Mutations at the interface of an antibody Fv and a FeoC domain protein

The starting design is an antibody Fv that sits against the strands and adjoining loops of a FeoC domain-containing, HTH-type transcriptional regulator from Legionellaceae. Nothing here rests on a binding measurement, as every structure and effect is predicted.

Target sequence: MLLALRDFIQRHQVVSTEQLGREFRIALDALEPILAIWINKGSIRQAQDKKGCGTTCRSCRPQRIVYYEWCGE

Starting design: VH: EVQLVESGGGLIQPGGSLRLSCAASGLTVSYYVMSWVRQAPGKGLEWVSVLINDGNAYYAGSVKGRFTISRDNSKNTLYLQMNSLRAEDTAVYYCARRMSISKLDVWGQGTTVTVSS VL: DIQMTQSPSSLSASVGDRVTITCRASQSIKKYLNWYQQKPGKAPKLLIYAASKLQSGVPSRFSGSGSGTDFTLTISSLQPEDFATYYCQQGEIISDYTFGPGTKVDIK

Folding the sequences together gives this model.
Amino acid sequence: MLLALRDFIQRHQVVSTEQLGREFRIALDALEPILAIWINKGSIRQAQDKKGCGTTCRSCRPQRIVYYEWCGE
Amino acid sequence: EVQLVESGGGLIQPGGSLRLSCAASGLTVSYYVMSWVRQAPGKGLEWVSVLINDGNAYYAGSVKGRFTISRDNSKNTLYLQMNSLRAEDTAVYYCARRMSISKLDVWGQGTTVTVSS
Amino acid sequence: DIQMTQSPSSLSASVGDRVTITCRASQSIKKYLNWYQQKPGKAPKLLIYAASKLQSGVPSRFSGSGSGTDFTLTISSLQPEDFATYYCQQGEIISDYTFGPGTKVDIK
């Protein structure tokens, strides 16, 4: 699963957590630790957007989109 | 060979509508983030719209509410529906593939839209 | 919004000259800056991405450097085919990205 997630993000270049959840049939809370491994290695980053809503915000509006993008070589 | 070909440009009066098409070959449009970039005569490049491969769309403030980006996966074609056109929308419109970090690595040849009374 | 500026707006140089073009962002964009070349009547072509990485098929005389807010495109030995306008573009924000105003390079 760890390598398959990396390869999927490398292939698509930009993905959302909802897209990943659908592709791998995994709950979002199970995806986050796997994504963190690749983020810590520098292969993936959480894409920046204009809204700036922090990860601790429990009342964030539904329009907040979380995207990850490939940064590796 | 990867290729993007835009069409549907032309002369239109202010307030009119046009739909631009971007036919792709050698790449699958639903697989990638696709975008529209325009260039007014004698001016620089201006980002217009992006369609994320999950179906979400984003727009420059100058076109939001008037323009709609979409795709037809069966035709492997990206669209830009332009409504309520204004003189300032006059430009060459390019279709481009957006890769990570917003690099635009494949561009079409452009199609010209002229909005004039 | 991130604003991008470029300097100079235009320049003239001879074949063989070293040419340097600068780009400045209004806030840090880390290394997420791209450079494009556009010849008259043609679509832009990607040259450099992530500030310093050369796109496949681009001649090695092109190089990029910088991070944060200040970036440089260098052409080490100007060739006749390098007559073009050069644009920088920020890639930090996925849902909104801005091009610089361009630098026109004329060959004497």

Numbering is sequential along each chain. Binder residues are marked heavy or light, and all others belong to the target. CDR-H1 lies against target His12 and Val14, CDR-H2 against Tyr67, and CDR-H3 along Gln13, Glu69 and Trp70. CDR-L3 follows target Arg45 to Lys50, forming salt bridges at both ends. Each mutant is built on the working design, the best so far, and compared with it.

The first mutant carries heavy p.Asn53Arg and p.Ile101Val with light p.Gly91Met and p.Ser95Thr, and in terms of binding it is presumably inferior to the working design. Heavy Asn53 originally hydrogen-bonds to the target Val14 backbone, and the heavy Ile101 backbone to Glu69. The mutant cannot be placed reliably, so the fate of these bonds is unknown.

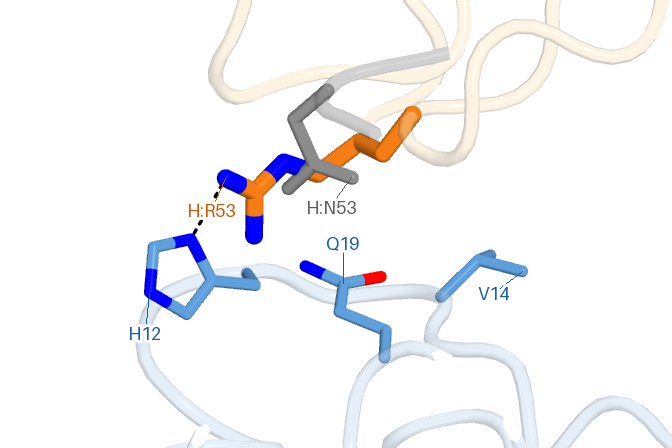
Heavy p.Asn53Arg near target His12, Val14 and Gln19, with the old side chain gray, the new one orange and target residues blue. Only one of the repeated predictions is pictured each time, with dashes for its possible hydrogen bonds; the discussion ignores those that don't recur across predictions.

With heavy p.Tyr31Thr, p.Tyr58Val and p.Met99His plus light p.Ser95His, the predicted interaction is roughly preserved. Heavy residues 31 and 99 loosen their hold on target His12 and Gln13. Light His95 settles against Asp49 and heavy Tyr32 against Gln13, which may compensate.

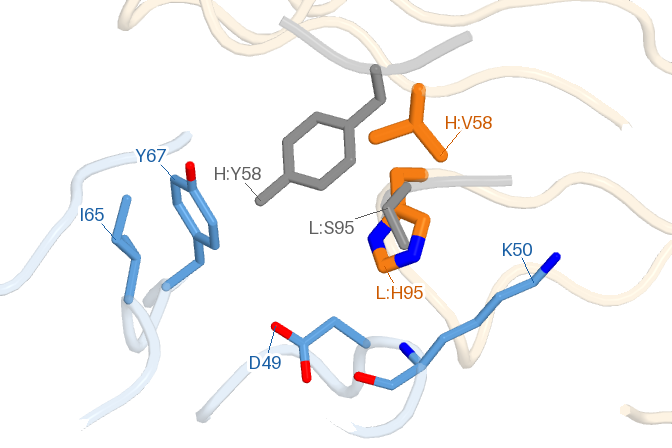
Light p.Ser95His and heavy p.Tyr58Val with target Asp49, Lys50, Ile65 and Tyr67.

As far as predicted binding goes, heavy p.Ile101Lys with light p.Lys30Pro, p.Gly91Arg and p.Ile93Thr is about neutral. Light Arg91 forms a salt bridge with target Glu69 while heavy Arg98 loses its own. Likewise, light Pro30 removes a positive charge near Arg45 while light Arg91 introduces one, so the electrostatic changes may cancel.

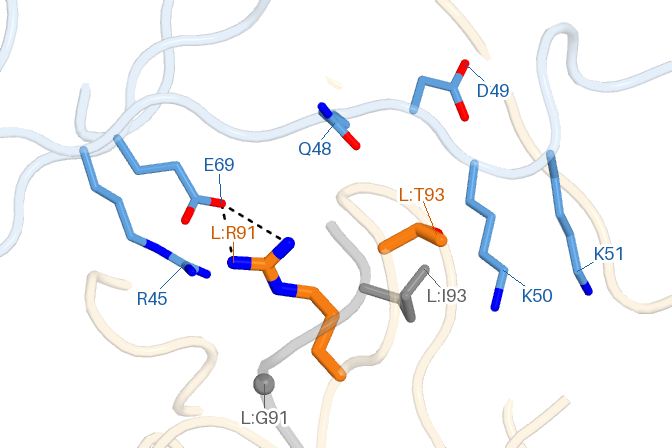
Light p.Ile93Thr and p.Gly91Arg with target Arg45, Asp49, Lys50 and Glu69.

Heavy p.Tyr31Asp, p.Met99Leu and p.Ser100Gly with light p.Glu92Leu presumably make the binder superior, and are carried forward. Heavy Gly100 keeps the backbone hydrogen bond to target Gln13 but gives up the serine's other contacts, and heavy Asp31 only grazes His12. Light Leu92 loses the salt bridge to Arg45 while retaining the backbone bond. Heavy Leu99 still rests on Gln13, and heavy Ile101 now reaches Cys71. Backbone fit may matter more here than the lost polar side chains.

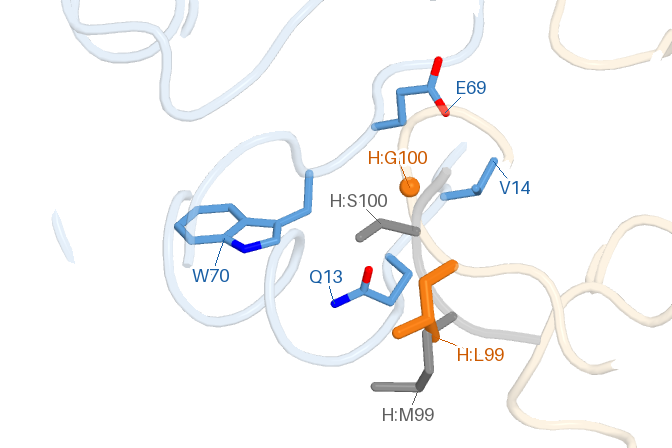
Heavy p.Ser100Gly and p.Met99Leu with target Gln13, Val14, Glu69 and Trp70.

In the heavy p.Ser102Gly mutant, the modelled interaction is strengthened, and the glycine is kept. This CDR-H3 position only brushes target Glu69 before and after, so contacts do not explain the gain. Glycine allows backbone angles that other residues disfavor, and may let the loop settle more easily.

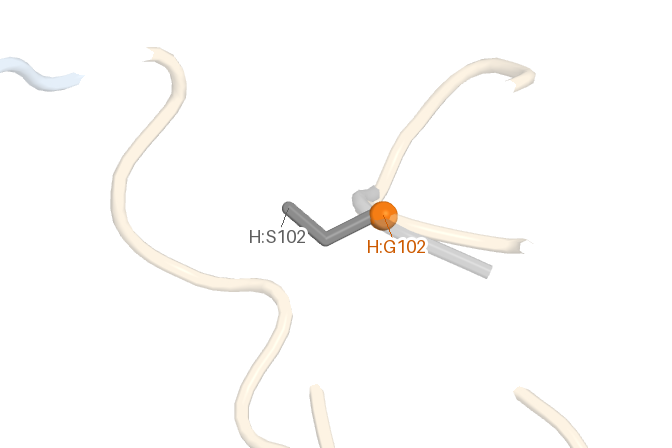
Heavy p.Ser102Gly, with no target residue close enough to be drawn.

For predicted binding, heavy p.Asp31Thr and p.Leu99Tyr with light p.Leu92Phe and p.Ile94Val are detrimental. Light Ile94 lies against target Ala47, Asp49 and Tyr67 and pairs its backbone with Gln48, whereas the shorter valine meets Val14 instead. Light Phe92 also leaves Gln48, so a looser CDR-L3 is a plausible cause.

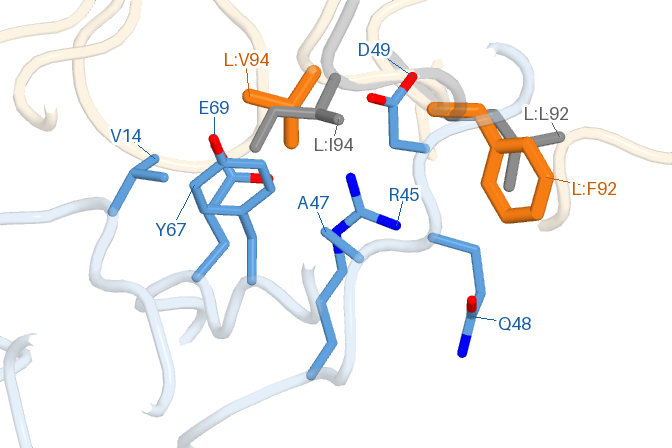
Light p.Ile94Val and p.Leu92Phe with target Val14, Arg45, Ala47, Gln48, Asp49 and Tyr67.

Heavy p.Ile52Val, p.Asp54Gly and p.Leu99Val with light p.Ile93Met presumably yield an inferior binder. Both valines keep their partners, and light Met93 extends to target Lys50. The clearest loss is in CDR-H2, where heavy Gly54 cannot reproduce the aspartate's hydrogen bond and packing with Tyr67.

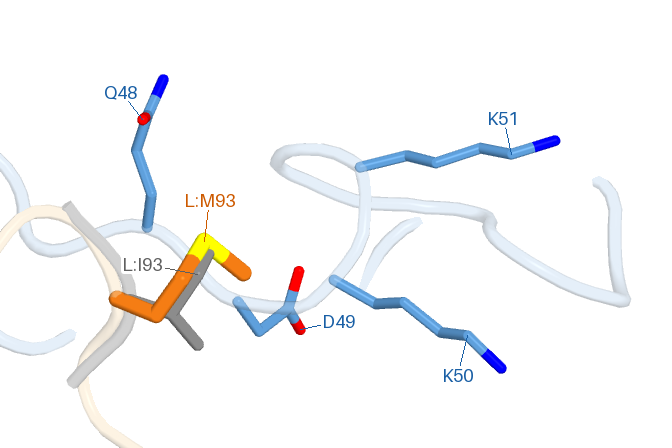
Light p.Ile93Met with target Gln48, Asp49, Lys50 and Lys51.

With heavy p.Asp31Glu, p.Tyr32Phe, p.Tyr58Phe and p.Gly100Thr, the predicted interaction is greatly weakened. Heavy Glu31 and Thr100 add hydrogen bonds to target His12 and the Trp70 backbone, but heavy Ile101 leaves Cys71. The contacts hardly account for so large a loss, though a branched residue at heavy 100 might strain CDR-H3.

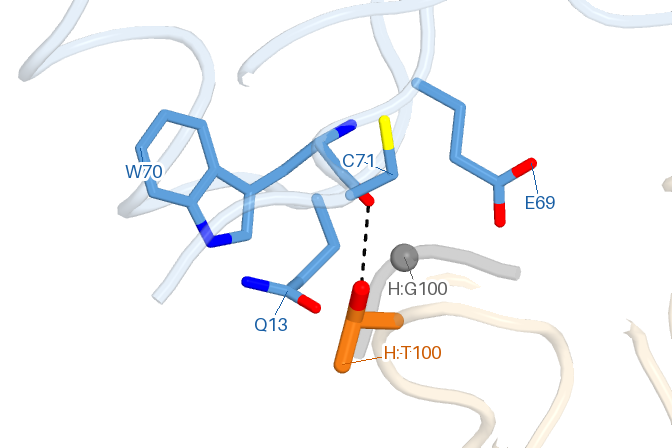
Heavy p.Gly100Thr with target Gln13, Glu69, Trp70 and Cys71.

As far as modelled binding goes, heavy p.Val33Ala with light p.Gly91Ser, p.Ile93Ser and p.Asp96Ser is beneficial, and this becomes the working design. Heavy Ala33 withdraws from target Val14, light Ser93 loses the packing against Gln48 and Asp49, and light Ser96 forfeits the Lys50 salt bridge. Light Ser91 keeps the backbone bond to Arg45. Elsewhere, heavy Tyr58 bonds to the Lys50 backbone, and heavy Lys103 and light Tyr49 reach Gly72, suggesting that smaller side chains let the Fv reseat itself.

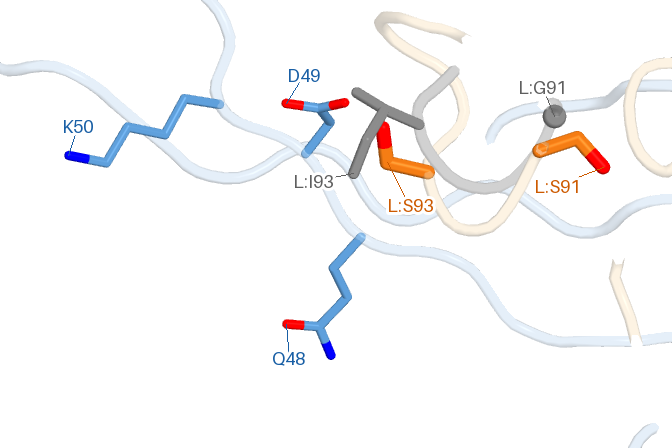
Light p.Ile93Ser and p.Gly91Ser with target Gln48, Asp49 and Lys50.

Light p.Ser91Lys alone presumably makes the binder inferior. The backbone bond to target Arg45 survives, but heavy Ile101 comes off Arg45 and heavy Lys103 loses Gly72. A long, positive side chain beside this arginine may disturb the neighboring CDR-H3.

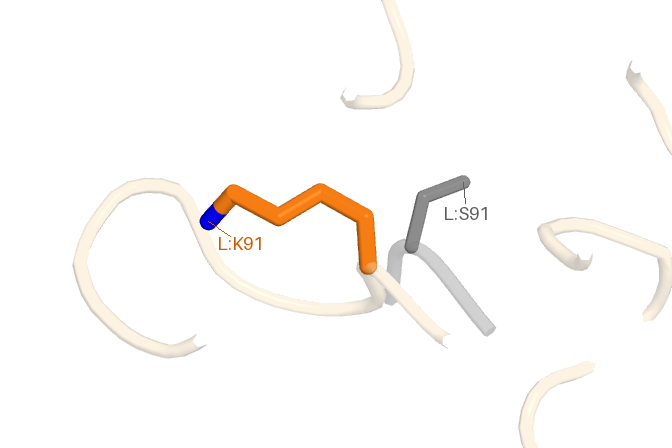
Light p.Ser91Lys, with no target residue near enough to appear.

In the mutant combining heavy p.Tyr32Phe, p.Ile52Val and p.Gly102Met with light p.Leu92Val, the computed interaction is much weaker. Heavy Phe32 and Val52 keep their partners, but light Val92 loses the backbone bond to target Arg45, and the Gly72 contacts disappear. Heavy Met102 gains nothing and removes a glycine that helped on its own, which may contribute.

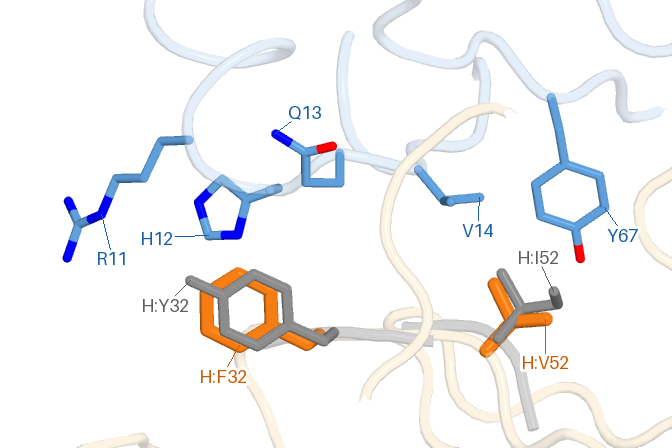
Heavy p.Ile52Val and p.Tyr32Phe with target His12, Gln13, Val14 and Tyr67.

Heavy p.Asn56Ser with light p.Ser91Arg is strongly detrimental to predicted binding. The short heavy Ser56 loses the hydrogen bond to target Tyr67 and the contact with Lys51. Light Arg91 again takes Glu69 from heavy Arg98, and now gives up a backbone bond to Arg45 while bringing like charge near it. Since this arginine was tolerated in an earlier combination, its cost probably depends on context.

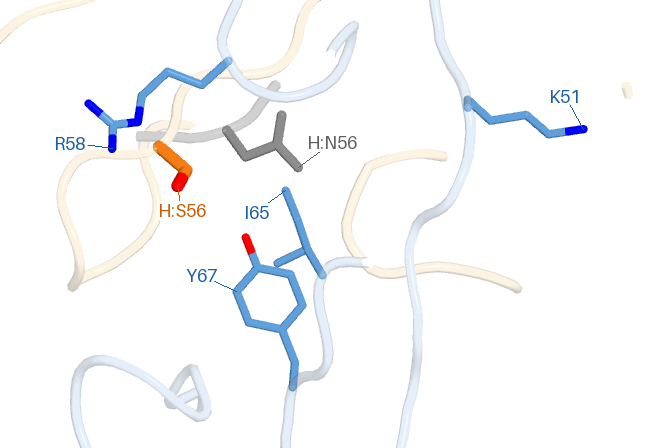
Heavy p.Asn56Ser with target Lys51, Arg58, Ile65 and Tyr67.

Heavy p.Ile52Pro and p.Asn53Gly presumably make the binder superior, and both are retained. Heavy Pro52 stays against target Tyr67, while heavy Gly53 gives up the bond to the Val14 backbone. Heavy Asp54 now touches and hydrogen-bonds to Ser16, and heavy Ala33 meets Val14, although heavy Asn56 loses its bond to Tyr67. Proline followed by glycine suits a tight turn and may reshape CDR-H2 to fit this surface.

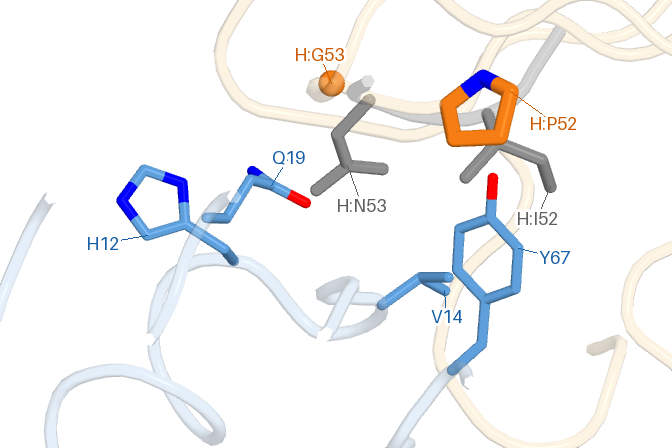
Heavy p.Ile52Pro and p.Asn53Gly with target His12, Val14, Gln19 and Tyr67.

With heavy p.Asp54Leu and light p.Lys53Ser, p.Leu92Phe and p.Ser93Gly, the predicted interaction is severely weakened. No dependable binding arrangement emerges. Leucine cannot supply the side-chain hydrogen bonds of heavy Asp54 to target Ser16 and Tyr67, but the light-chain mutations may share the blame.

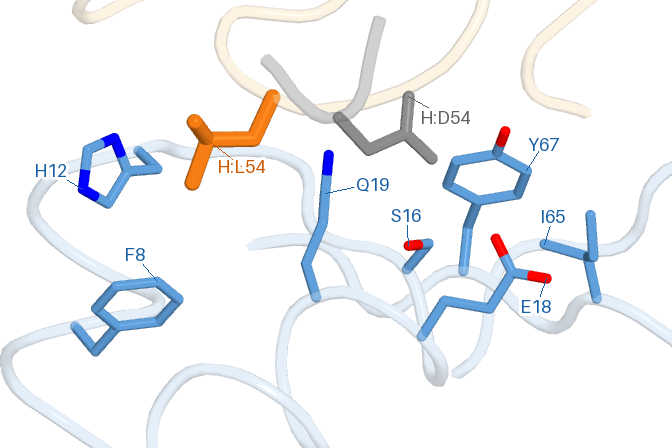
Heavy p.Asp54Leu with target Ser16, Glu18, Gln19 and Tyr67.

For modelled binding, heavy p.Asp31Tyr with p.Asp54Ser is highly detrimental. Heavy Tyr31 contacts target His12 just as the aspartate does. Heavy Ser54 bonds to Ser16 and Arg22 but lets go of Tyr67, and light Leu92 leaves Gln48. Bridging Ser16 and Tyr67 may therefore be worth more than relieving the repulsion between heavy Asp54 and Glu18.

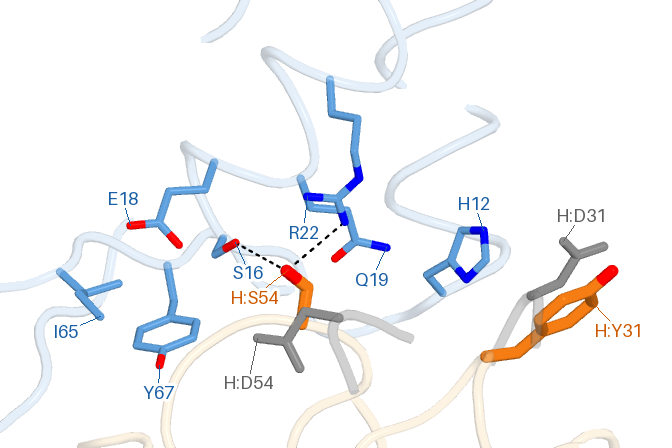
Heavy p.Asp54Ser and p.Asp31Tyr with target His12, Ser16, Gln19, Arg22 and Tyr67.

Heavy p.Tyr58Phe and p.Ile101Leu presumably leave the binder on par with the working design, which stays unchanged. Heavy Phe58 lacks the hydroxyl that bonds to target Tyr67, but keeps the ring contact and adds Lys51. Heavy Leu101 loses Arg45 yet holds Cys71 and the backbone bond to Glu69. Similar nonpolar shapes seem sufficient here.

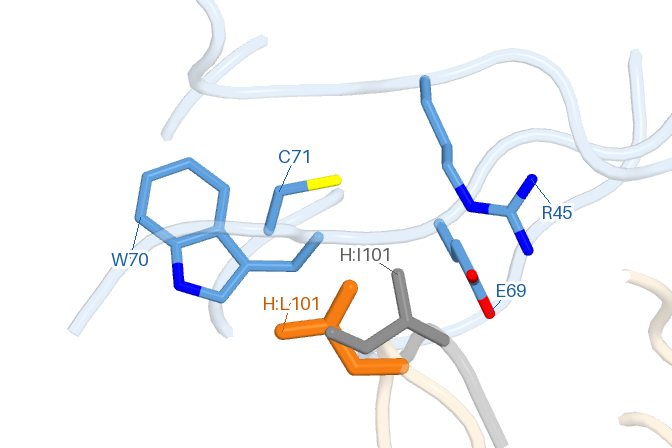
Heavy p.Ile101Leu with target Arg45, Glu69, Trp70 and Cys71.

In the mutant with heavy p.Asp54Val, p.Gly100Leu and p.Ile101Leu plus light p.Tyr32Glu, the predicted interaction is drastically weakened. Its position on the target is uncertain. The mutations remove the carboxylate that bonds to target Ser16 and Tyr67, add bulk beside Gln13 and take the light Tyr32 ring from Arg45, and any of these could matter.

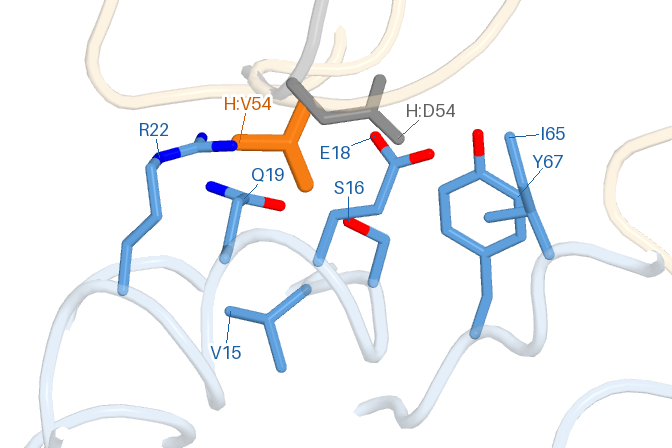
Heavy p.Asp54Val, laid onto the earlier design's pose, with target Ser16, Glu18, Gln19 and Tyr67.

As far as computed binding goes, heavy p.Tyr32Leu and p.Ile101Asp with light p.Ser93Tyr and p.Ile94Tyr are very detrimental. The tyrosines spread over target Ala47 to Lys50, but light residue 94 leaves Val14 and light Leu92 loses its backbone pairing with Gln48. Heavy Asp101 leaves Arg45 and places an acid near Glu69. The added bulk may displace CDR-L3.

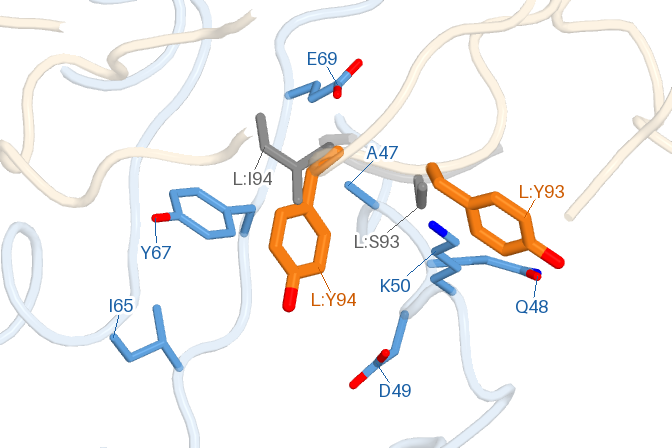
Light p.Ile94Tyr and p.Ser93Tyr with target Ala47, Gln48, Asp49, Lys50 and Tyr67.

The best design overall is the one completed by heavy p.Ile52Pro and p.Asn53Gly. It also carries heavy p.Tyr31Asp, p.Val33Ala, p.Met99Leu, p.Ser100Gly and p.Ser102Gly, and light p.Gly91Ser, p.Glu92Leu, p.Ile93Ser and p.Asp96Ser. It is predicted to bind far better than the start, with a confidently modelled interface.

Final design: VH: EVQLVESGGGLIQPGGSLRLSCAASGLTVSDYAMSWVRQAPGKGLEWVSVLPGDGNAYYAGSVKGRFTISRDNSKNTLYLQMNSLRAEDTAVYYCARRLGIGKLDVWGQGTTVTVSS VL: DIQMTQSPSSLSASVGDRVTITCRASQSIKKYLNWYQQKPGKAPKLLIYAASKLQSGVPSRFSGSGSGTDFTLTISSLQPEDFATYYCQQSLSISSYTFGPGTKVDIK

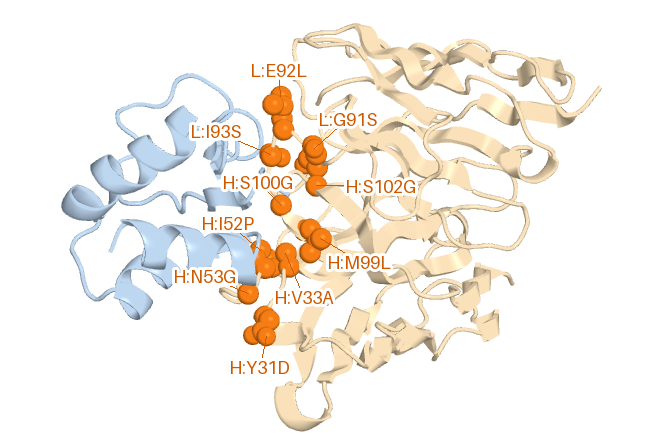
The final complex, with the target pale blue, the binder pale orange and side chains that differ from the start as orange spheres.

The predictions favor a binder that holds this target through backbone hydrogen bonds and modestly sized side chains. Heavy residues 31, 100 and 101 bond through their backbones to target His12, Gln13 and Glu69, and light 91 and 92 to Arg45. Around target Tyr67, the favored arrangement is proline and glycine at heavy 52 and 53, an aspartate at heavy 54 that also reaches Ser16, and an aromatic ring at heavy 58. Aliphatic residues suit heavy 99 against Gln13, heavy 101 against Cys71, light 92 against Gln48 and light 94 against Val14 and Tyr67. Heavy Arg98 pairs with Glu69 and light Tyr32 covers Arg45, while the starting salt bridges to Arg45 and Lys50 appear dispensable.

The predictions also favor glycine at heavy 100 and 102 and serine at light 91 and 93. They argue against a long, positive residue at light 91, replacement of heavy Asp54, larger residues at those CDR-H3 glycines, and aromatic bulk at light 92 to 94. Only heavy p.Ser102Gly and light p.Ser91Lys are tested alone, so the other preferences are inferred from combinations.